# Side-chain replacements in a minibinder directed at a phage protein

The surface covered by the binder combined strands, helices and loops of the target, a phage protein. Its strands presented a largely hydrophobic floor of methionine, phenylalanine, valine and leucine, bordered by tryptophans. A helical segment near the N-terminus formed one flank, while an arginine-bearing loop and a helix with an accessible phenylalanine formed another.

Target sequence: MVIPGANLLRMAFGVIGTQIVRYRKFEQRVKNDQAQYVSMFGEPFDLAASVQRVRRDQYAQFNLEFQRNYVMIFANFDMVDLDRNMAGDQFLWTGRVFQLESQGSWFYQDGWGVCLAVDIGAAKLTDDGKPTF

Starting sequence of the 64-residue minibinder: SRKFKRKAKRFLRKVKRAMKRYAKKDFSKAILLLFLYQLLEKVMDKNNEELFDELVEEYKEYFQ

The predicted pose of the binder on its target:
Amino acid sequence: MVIPGANLLRMAFGVIGTQIVRYRKFEQRVKNDQAQYVSMFGEPFDLAASVQRVRRDQYAQFNLEFQRNYVMIFANFDMVDLDRNMAGDQFLWTGRVFQLESQGSWFYQDGWGVCLAVDIGAAKLTDDGKPTF
Amino acid sequence: SRKFKRKAKRFLRKVKRAMKRYAKKDFSKAILLLFLYQLLEKVMDKNNEELFDELVEEYKEYFQ
Repeated sequence: MVIPGANLLRMAFGVIGTQIVRYRKFEQRVKNDQAQYVSMFGEPFDLAASVQRVRRDQYAQFNLEFQRNYVMIFANFDMVDLDRNMAGDQFLWTGRVFQLESQGSWFYQDGWGVCLAVDIGAAKLTDDGKPTF
Repeated sequence: SRKFKRKAKRFLRKVKRAMKRYAKKDFSKAILLLFLYQLLEKVMDKNNEELFDELVEEYKEYFQ
């Protein structure tokens, strides 16, 4: 038996293509002067990925919040830090910021994974109108 | 094409049942199956039988 999932990224390109997303790794959460937790991230970088909206007819099965928008991101990248057992990485897609849920990385052996992410708001814009963190 | 779509829909129902089994048991596997389900559905809609069969073969034992 070949290693499961080894061909998935290649085959996805034949149907849905790959896109470049701006991605940043969650590093830590710190408490500000008003006792509010603020997330800190590493420097953003470009990641080749396949992003698919979760269809609304699947939300009940996965216990997803009806008022939110979820996507799956598939990439040749370890999107979940299994050693910390935490997720909080973010990426920009379609002018929105998406945040990874803590689950969804399938396996690590070939360096690819699939992760569920949720829309958490509009991306900031650069002076020339490009989405940024 | 009509024969292929009937076969493909039957297989997609099997994948959907597997997703339901894993949704509370192994969430990361259920998300992978959801990704595959949506991908296979698009391949079926494009009538690409060769790619559909190739994808099924690649993960068949993986999701038993």

The effects reported here, structures and outcomes alike, were computed from a structural model and remain plausible but untested. In the starting design, binder helix 2 lay across the target's strands, helix 1 reached target F62, and helix 3 met target M11 and W106. Each variant was built on the best design so far, called the working design, and compared with it.

## Helix 2 and the adjoining face of helix 3

Combining F27V in binder helix 2 with E54L in helix 3 lowered predicted affinity, and neither replacement was kept. Binder F27 had rested against target F62, Q103 and L116, whereas valine only grazed Q103 and G104, probably lacking the ring's reach. Binder position 54 shifted from target M11 to L8, and binder K42 lost its hydrogen bond to target Q52.

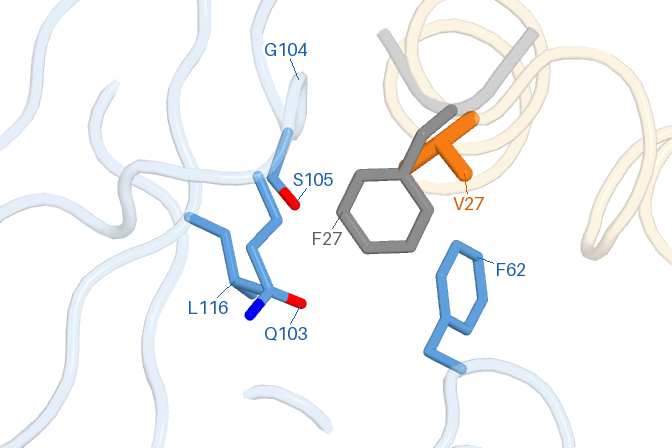
Binder F27V near target F62, Q103 and L116, with the old side chain in gray, the new one in orange and target residues in blue. Dashes in these pictures mark polar contacts in a single prediction; a bond that most other predictions lack is treated as absent in the text.

With L34F and F35I, in the middle of helix 2, predicted affinity was far lower, and the variant was discarded. Binder L34 had contacted target V54, Q58, F62 and M72, while F35 covered target I16, M72, F74 and V114. The variant could not be placed reliably on the target. Both replacements preserved hydrophobicity, which suggested that side-chain shape also mattered here.

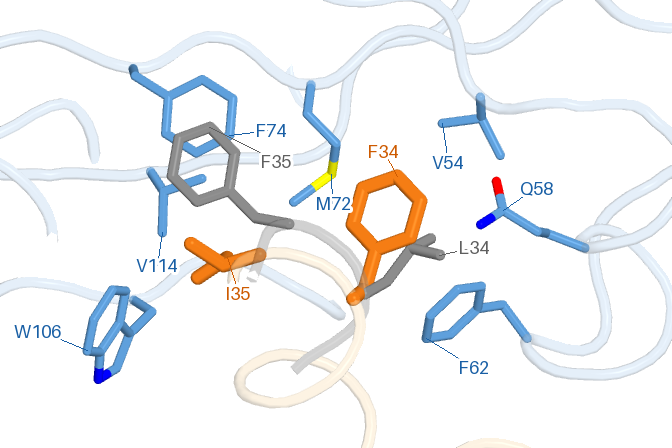
Binder L34F and F35I among target V54, F62, M72, F74 and V114.

The helix 3 replacements E61V and Y62F gave higher predicted affinity and entered the working design. Binder Y62 had lain against target W106, and the phenylalanine met W112 instead. Binder E61 had only brushed target M1, and valine made no lasting contact. Elsewhere, binder Q38 and the backbone of F35 gained hydrogen bonds to target Q52. A ring without a hydroxyl may have suited the tryptophans, although its contribution was not isolated.

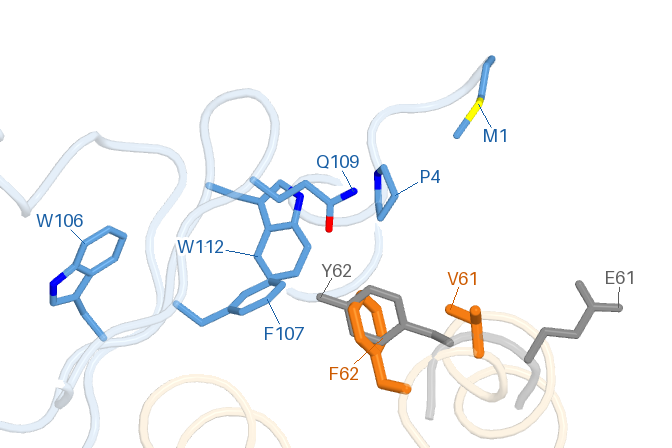
Binder E61V and Y62F with target M1, W106 and W112.

Predicted affinity fell sharply when F27W was paired with E54Y, so the working design stood. Binder F27 had been touching target F62 and G104, while E54 scarcely reached target M11. No dependable binding geometry emerged for the variant. Tryptophan may have been too bulky for its site, but the new tyrosine could also have contributed.

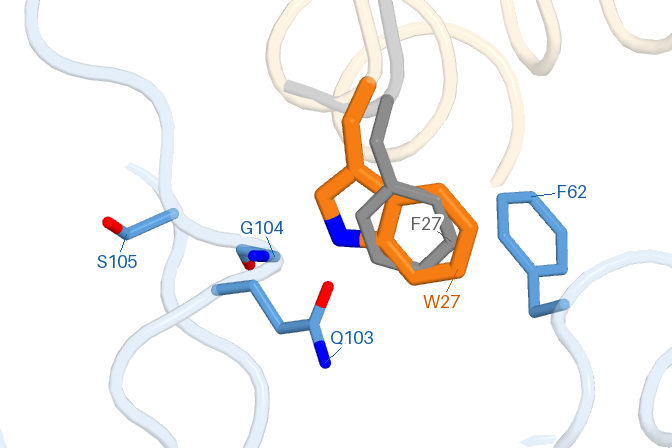
Binder F27W beside target F62, Q103, G104 and S105.

A variant carrying E58K and F62L in binder helix 3 had lower predicted affinity and was set aside. Binder E58 had hydrogen-bonded to target N7, whereas lysine, whose charged amine cannot accept such a bond, merely skimmed target L8. Leucine at binder position 62 lost the ring's contact with target W112. The recently gained hydrogen bonds to target Q52 also disappeared.

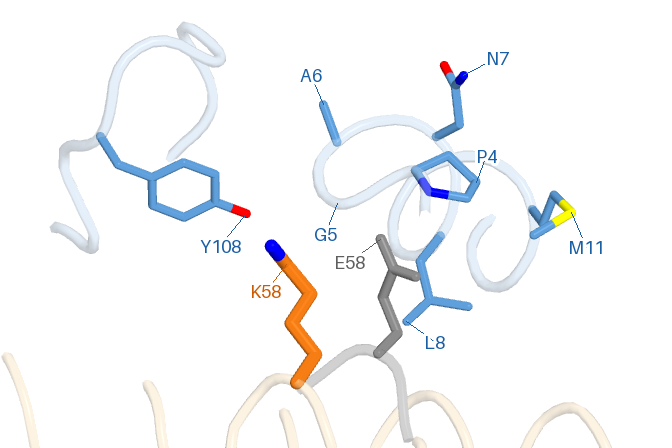
Binder E58K near target N7, L8 and M11.

## The rim around target F62

K16E in helix 1, together with A30T in helix 2, made predicted affinity much lower, and both were dropped. Binder position 16 lost a marginal contact with target Q58, while threonine still met target F62 as alanine had. Binder F35 and Q38 lost their hydrogen bonds to target Q52. The branched threonine or the charge reversal may have shifted helix 2, but the local contacts did not explain so large a decline.

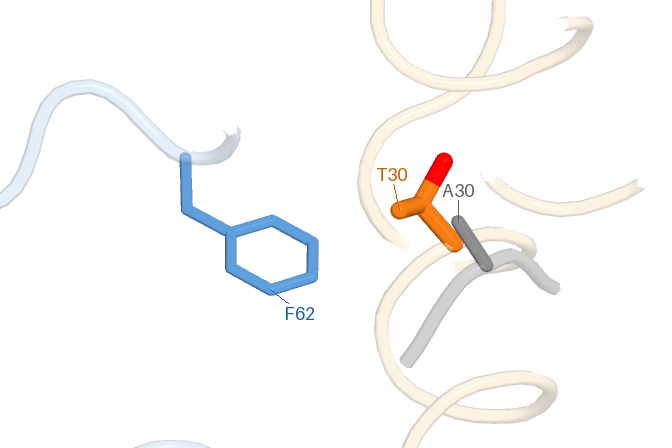
Binder A30T beside target F62.

Introducing F27Y in helix 2 and L55I in helix 3 raised predicted affinity, and both were carried forward. Binder Y27 retained the contacts with target F62 and G104, added Q103, and formed a hydrogen bond to the target F62 backbone. Binder I55 met target M11 just as leucine had. Tyrosine was thus the likelier contributor, offering a hydroxyl on a ring of the original size, a reading consistent with the valine and tryptophan variants.

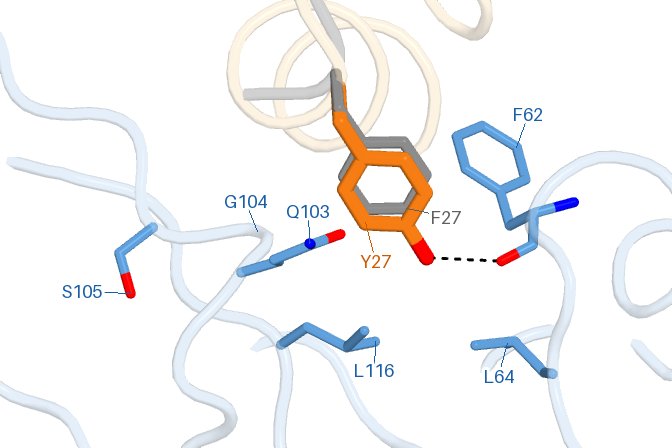
Binder F27Y with target F62, L64, Q103 and G104.

## The aromatic edge at target W106

Predicted affinity was lower for K29V in helix 2 with V61Q in helix 3, and the pair was not retained. Binder K29 had leaned on target W106, as the long hydrocarbon stem of lysine often does on aromatic rings. Valine touched target F107 instead, and binder S28 lost both its contact with target W106 and its hydrogen bond to the S105 backbone. Neither residue at binder position 61 engaged the target steadily.

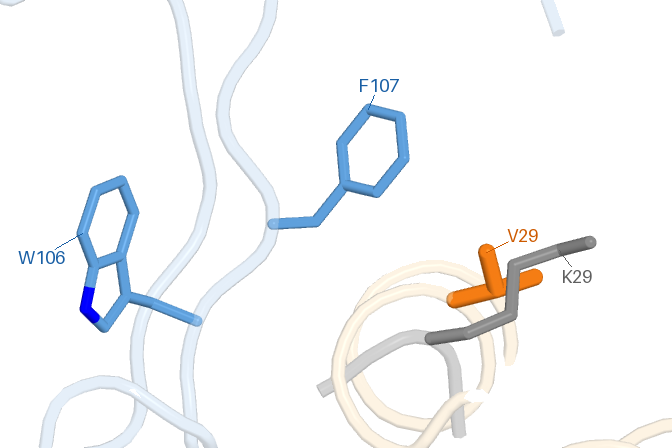
Binder K29V beside target W106 and F107.

Pairing L32F in helix 2 with V61Q also lowered predicted affinity, leaving the working design unchanged. Binder F32 kept the leucine's contacts with target W106 and W112 and extended to L8 and V114. However, binder L36 lost target L8, and binder Y59 lost its hydrogen bond to that residue's backbone. The larger ring may have displaced its neighbours, although V61Q, shared with the preceding variant, could have contributed to both declines.

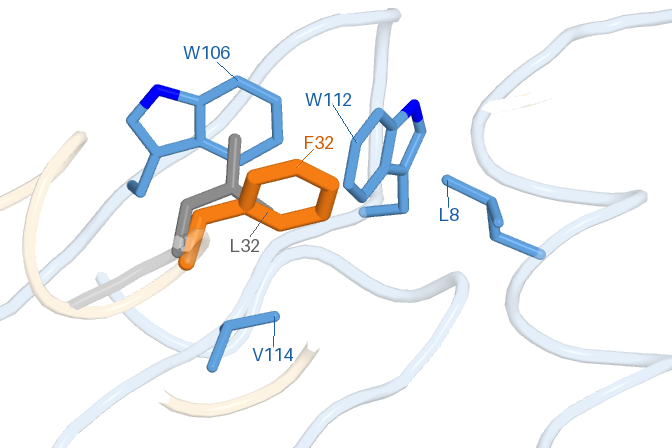
Binder L32F among target L8, W106, W112 and V114.

When L32F was combined with S28A instead, predicted affinity was far lower and the variant was rejected. Binder S28 had fitted against target G104 and W106 and hydrogen-bonded to the S105 backbone. Alanine, lacking the hydroxyl, made only glancing contact there. Binder F32 now met target F107 and W112, and the bonds from binder F35 and Q38 to target Q52 were lost. The comparison suggested, without isolating it, that serine helped to position the helix.

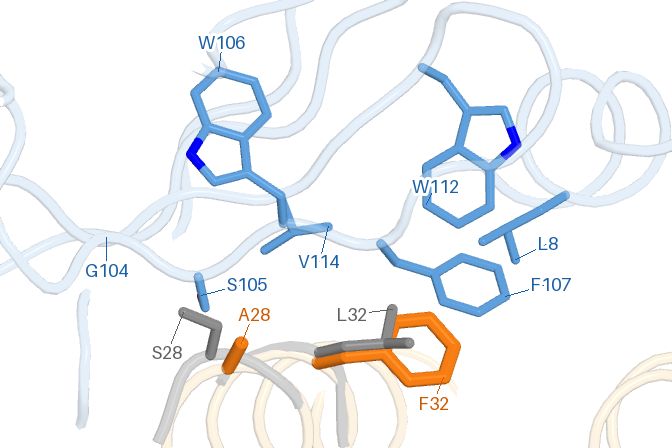
Binder S28A and L32F with target S105, W106, F107 and W112.

## The target's flanking helices

L36I and L39A, both in helix 2, produced a large drop in predicted affinity and were not adopted. Binder position 36 still touched target L8, and position 39 still touched target A12, V15 and I16. Binder F35, however, lost target V114 and its backbone bond to Q52 while gaining A12 and F13. One interpretation was that alanine left a hydrophobic space underfilled and the neighbouring ring moved towards it.

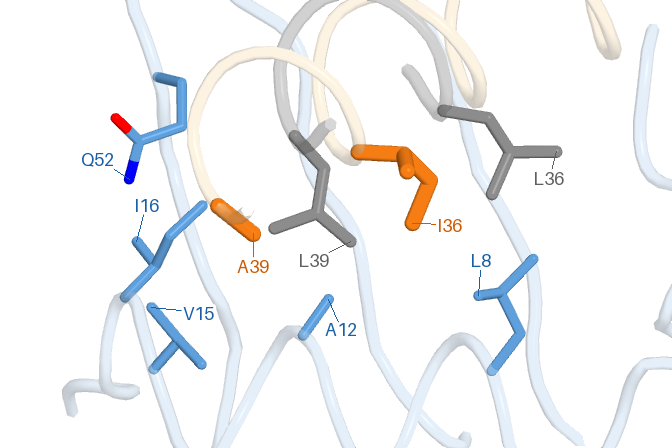
Binder L36I and L39A near target L8, A12, V15 and I16.

The helix 1 variant with K16R and A23V had higher predicted affinity and became the working design. Binder A23 had hardly reached target Q61, whereas valine settled against target Q61 and F62. Arginine, like the lysine before it, only brushed target Q58. The added hydrophobic coverage from valine was the more evident explanation, although the replacements were not tested separately.

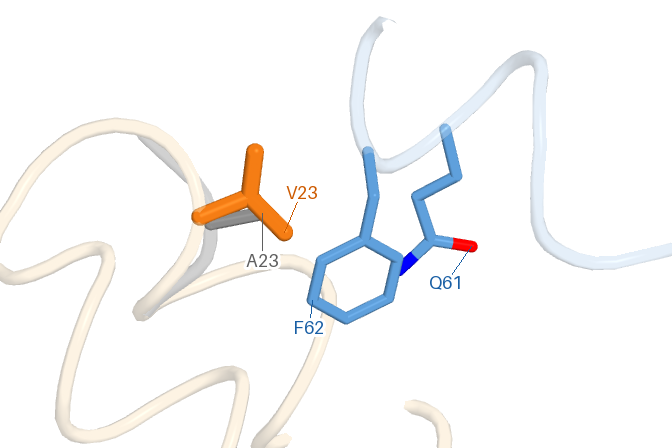
Binder A23V beside target Q61 and F62.

## The strand floor and its borders

Making F35T and K42S in helix 2 lowered predicted affinity, so both original residues stayed. Binder F35 had spanned target I16, Q52, M72, F74 and V114, of which threonine kept only V114. Binder K42 had lain along target I16 and hydrogen-bonded to Q52, while serine only grazed V15 and I16. A new salt bridge between binder E54 and target R10 apparently did not compensate for the shortened side chains.

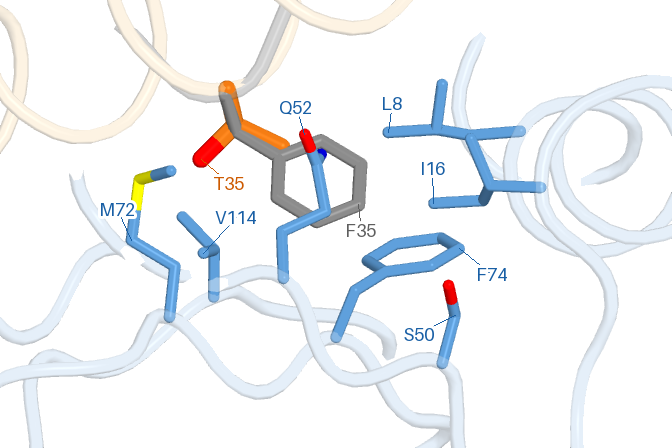
Binder F35T with target I16, Q52, M72, F74 and V114.

For E58A with Y59L in helix 3, predicted affinity was again lower, and neither was kept. Binder E58 had hydrogen-bonded to target N7 and touched M11, while alanine contacted only L8. Binder Y59 had covered target N7 and L8 and bonded to the L8 backbone, but leucine found no stable partner. This part of the target appeared to favor long side chains with hydrogen-bonding tips.

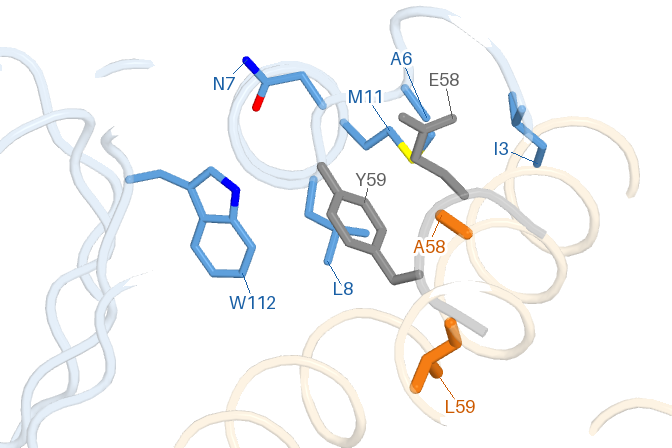
Binder E58A and Y59L near target N7, L8 and M11.

F35I in helix 2, accompanied by E54N in helix 3, gave far lower predicted affinity and was discarded. The modelled complex was too uncertain for new contacts to be assigned. Binder E54 had been peripheral, scarcely meeting target M11, whereas F35 had covered the hydrophobic floor. Both variants containing F35I had now fared very poorly, suggesting that a branched aliphatic side chain could not stand in for the flat ring.

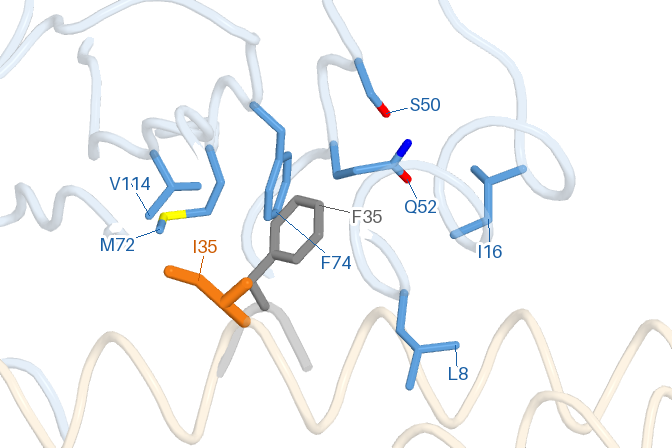
Binder F35I among target I16, M72, F74 and V114.

Predicted affinity dropped steeply with S28Y and I31W, early in helix 2, and the working design was retained. Binder S28 had sat close to the target backbone at G104 and S105, and I31 had fitted among target F62, M72, G104 and L116. Large aromatic groups probably crowded one or both sites, although no reliable arrangement was obtained to show this.

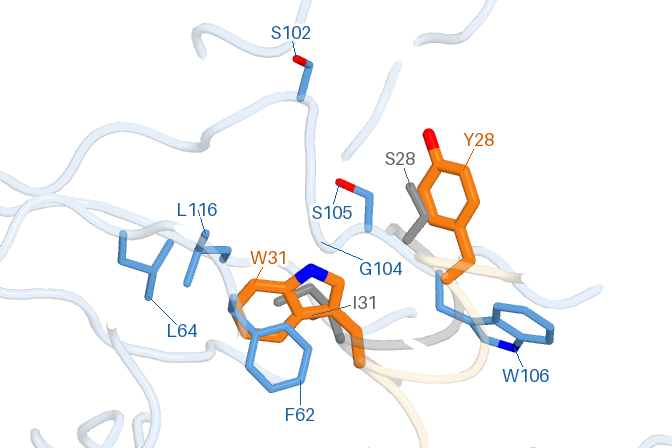
Binder S28Y and I31W with target F62, G104, S105, W106 and L116.

The helix 2 replacements A30L and F35M left predicted affinity much lower and were not carried forward. Binder A30 had directly faced target F62, where leucine may have lacked room, and flexible methionine may have covered target M72, F74 and V114 less well than the F35 ring. Both explanations remained tentative because the variant's placement was unresolved.

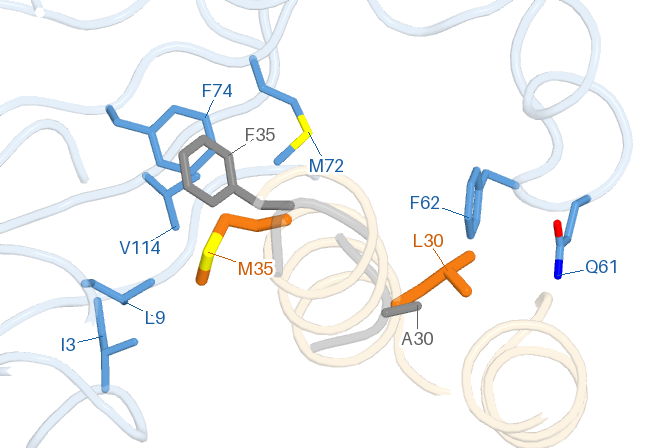
Binder A30L and F35M near target F62, M72, F74 and V114.

## The interface as a whole

The best design overall carried K16R, A23V, F27Y, L55I, E61V and Y62F. Its predicted affinity was far higher than that of the starting design, and its interface was modelled with confidence.

Final sequence: SRKFKRKAKRFLRKVRRAMKRYVKKDYSKAILLLFLYQLLEKVMDKNNEELFDEIVEEYKVFFQ

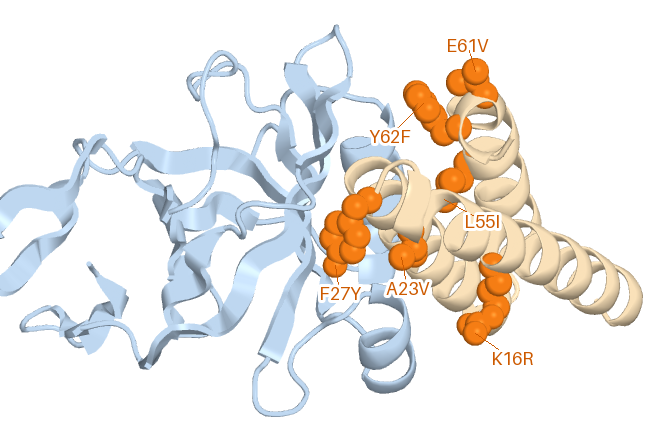
The whole final complex, with the target in pale blue, the binder in pale orange and side chains that differ from the start as orange spheres.

The predictions favored a binder whose helix 2 carried the interface through closely fitted hydrophobic side chains: phenylalanine at 35 over the strand floor, isoleucine at 31, and leucines at 32, 34, 36 and 39. Polar groups bordered this core. Binder Y27 and S28 hydrogen-bonded to the target backbone, Q38 and K42 engaged target Q52, and E41, which was never varied, formed a salt bridge with target R55.

Around target F62, the favored binder residues were valine at 23, tyrosine at 27 and a small alanine at 30. The target's aromatic edge was met by binder K29 and F62, and its N-terminal helix by an aliphatic side chain at binder position 55 and the hydrogen-bonding E58 and Y59.

Because replacements came in pairs, these individual preferences were inferred. Within that limit, the predictions argued against removing the ring at binder position 35, adding bulk at 28, 30, 31, 32 or 34, placing valine or tryptophan at 27, and shortening 29, 39, 42, 58 or 59. They favored modest changes at the margins that left the core of helix 2 intact.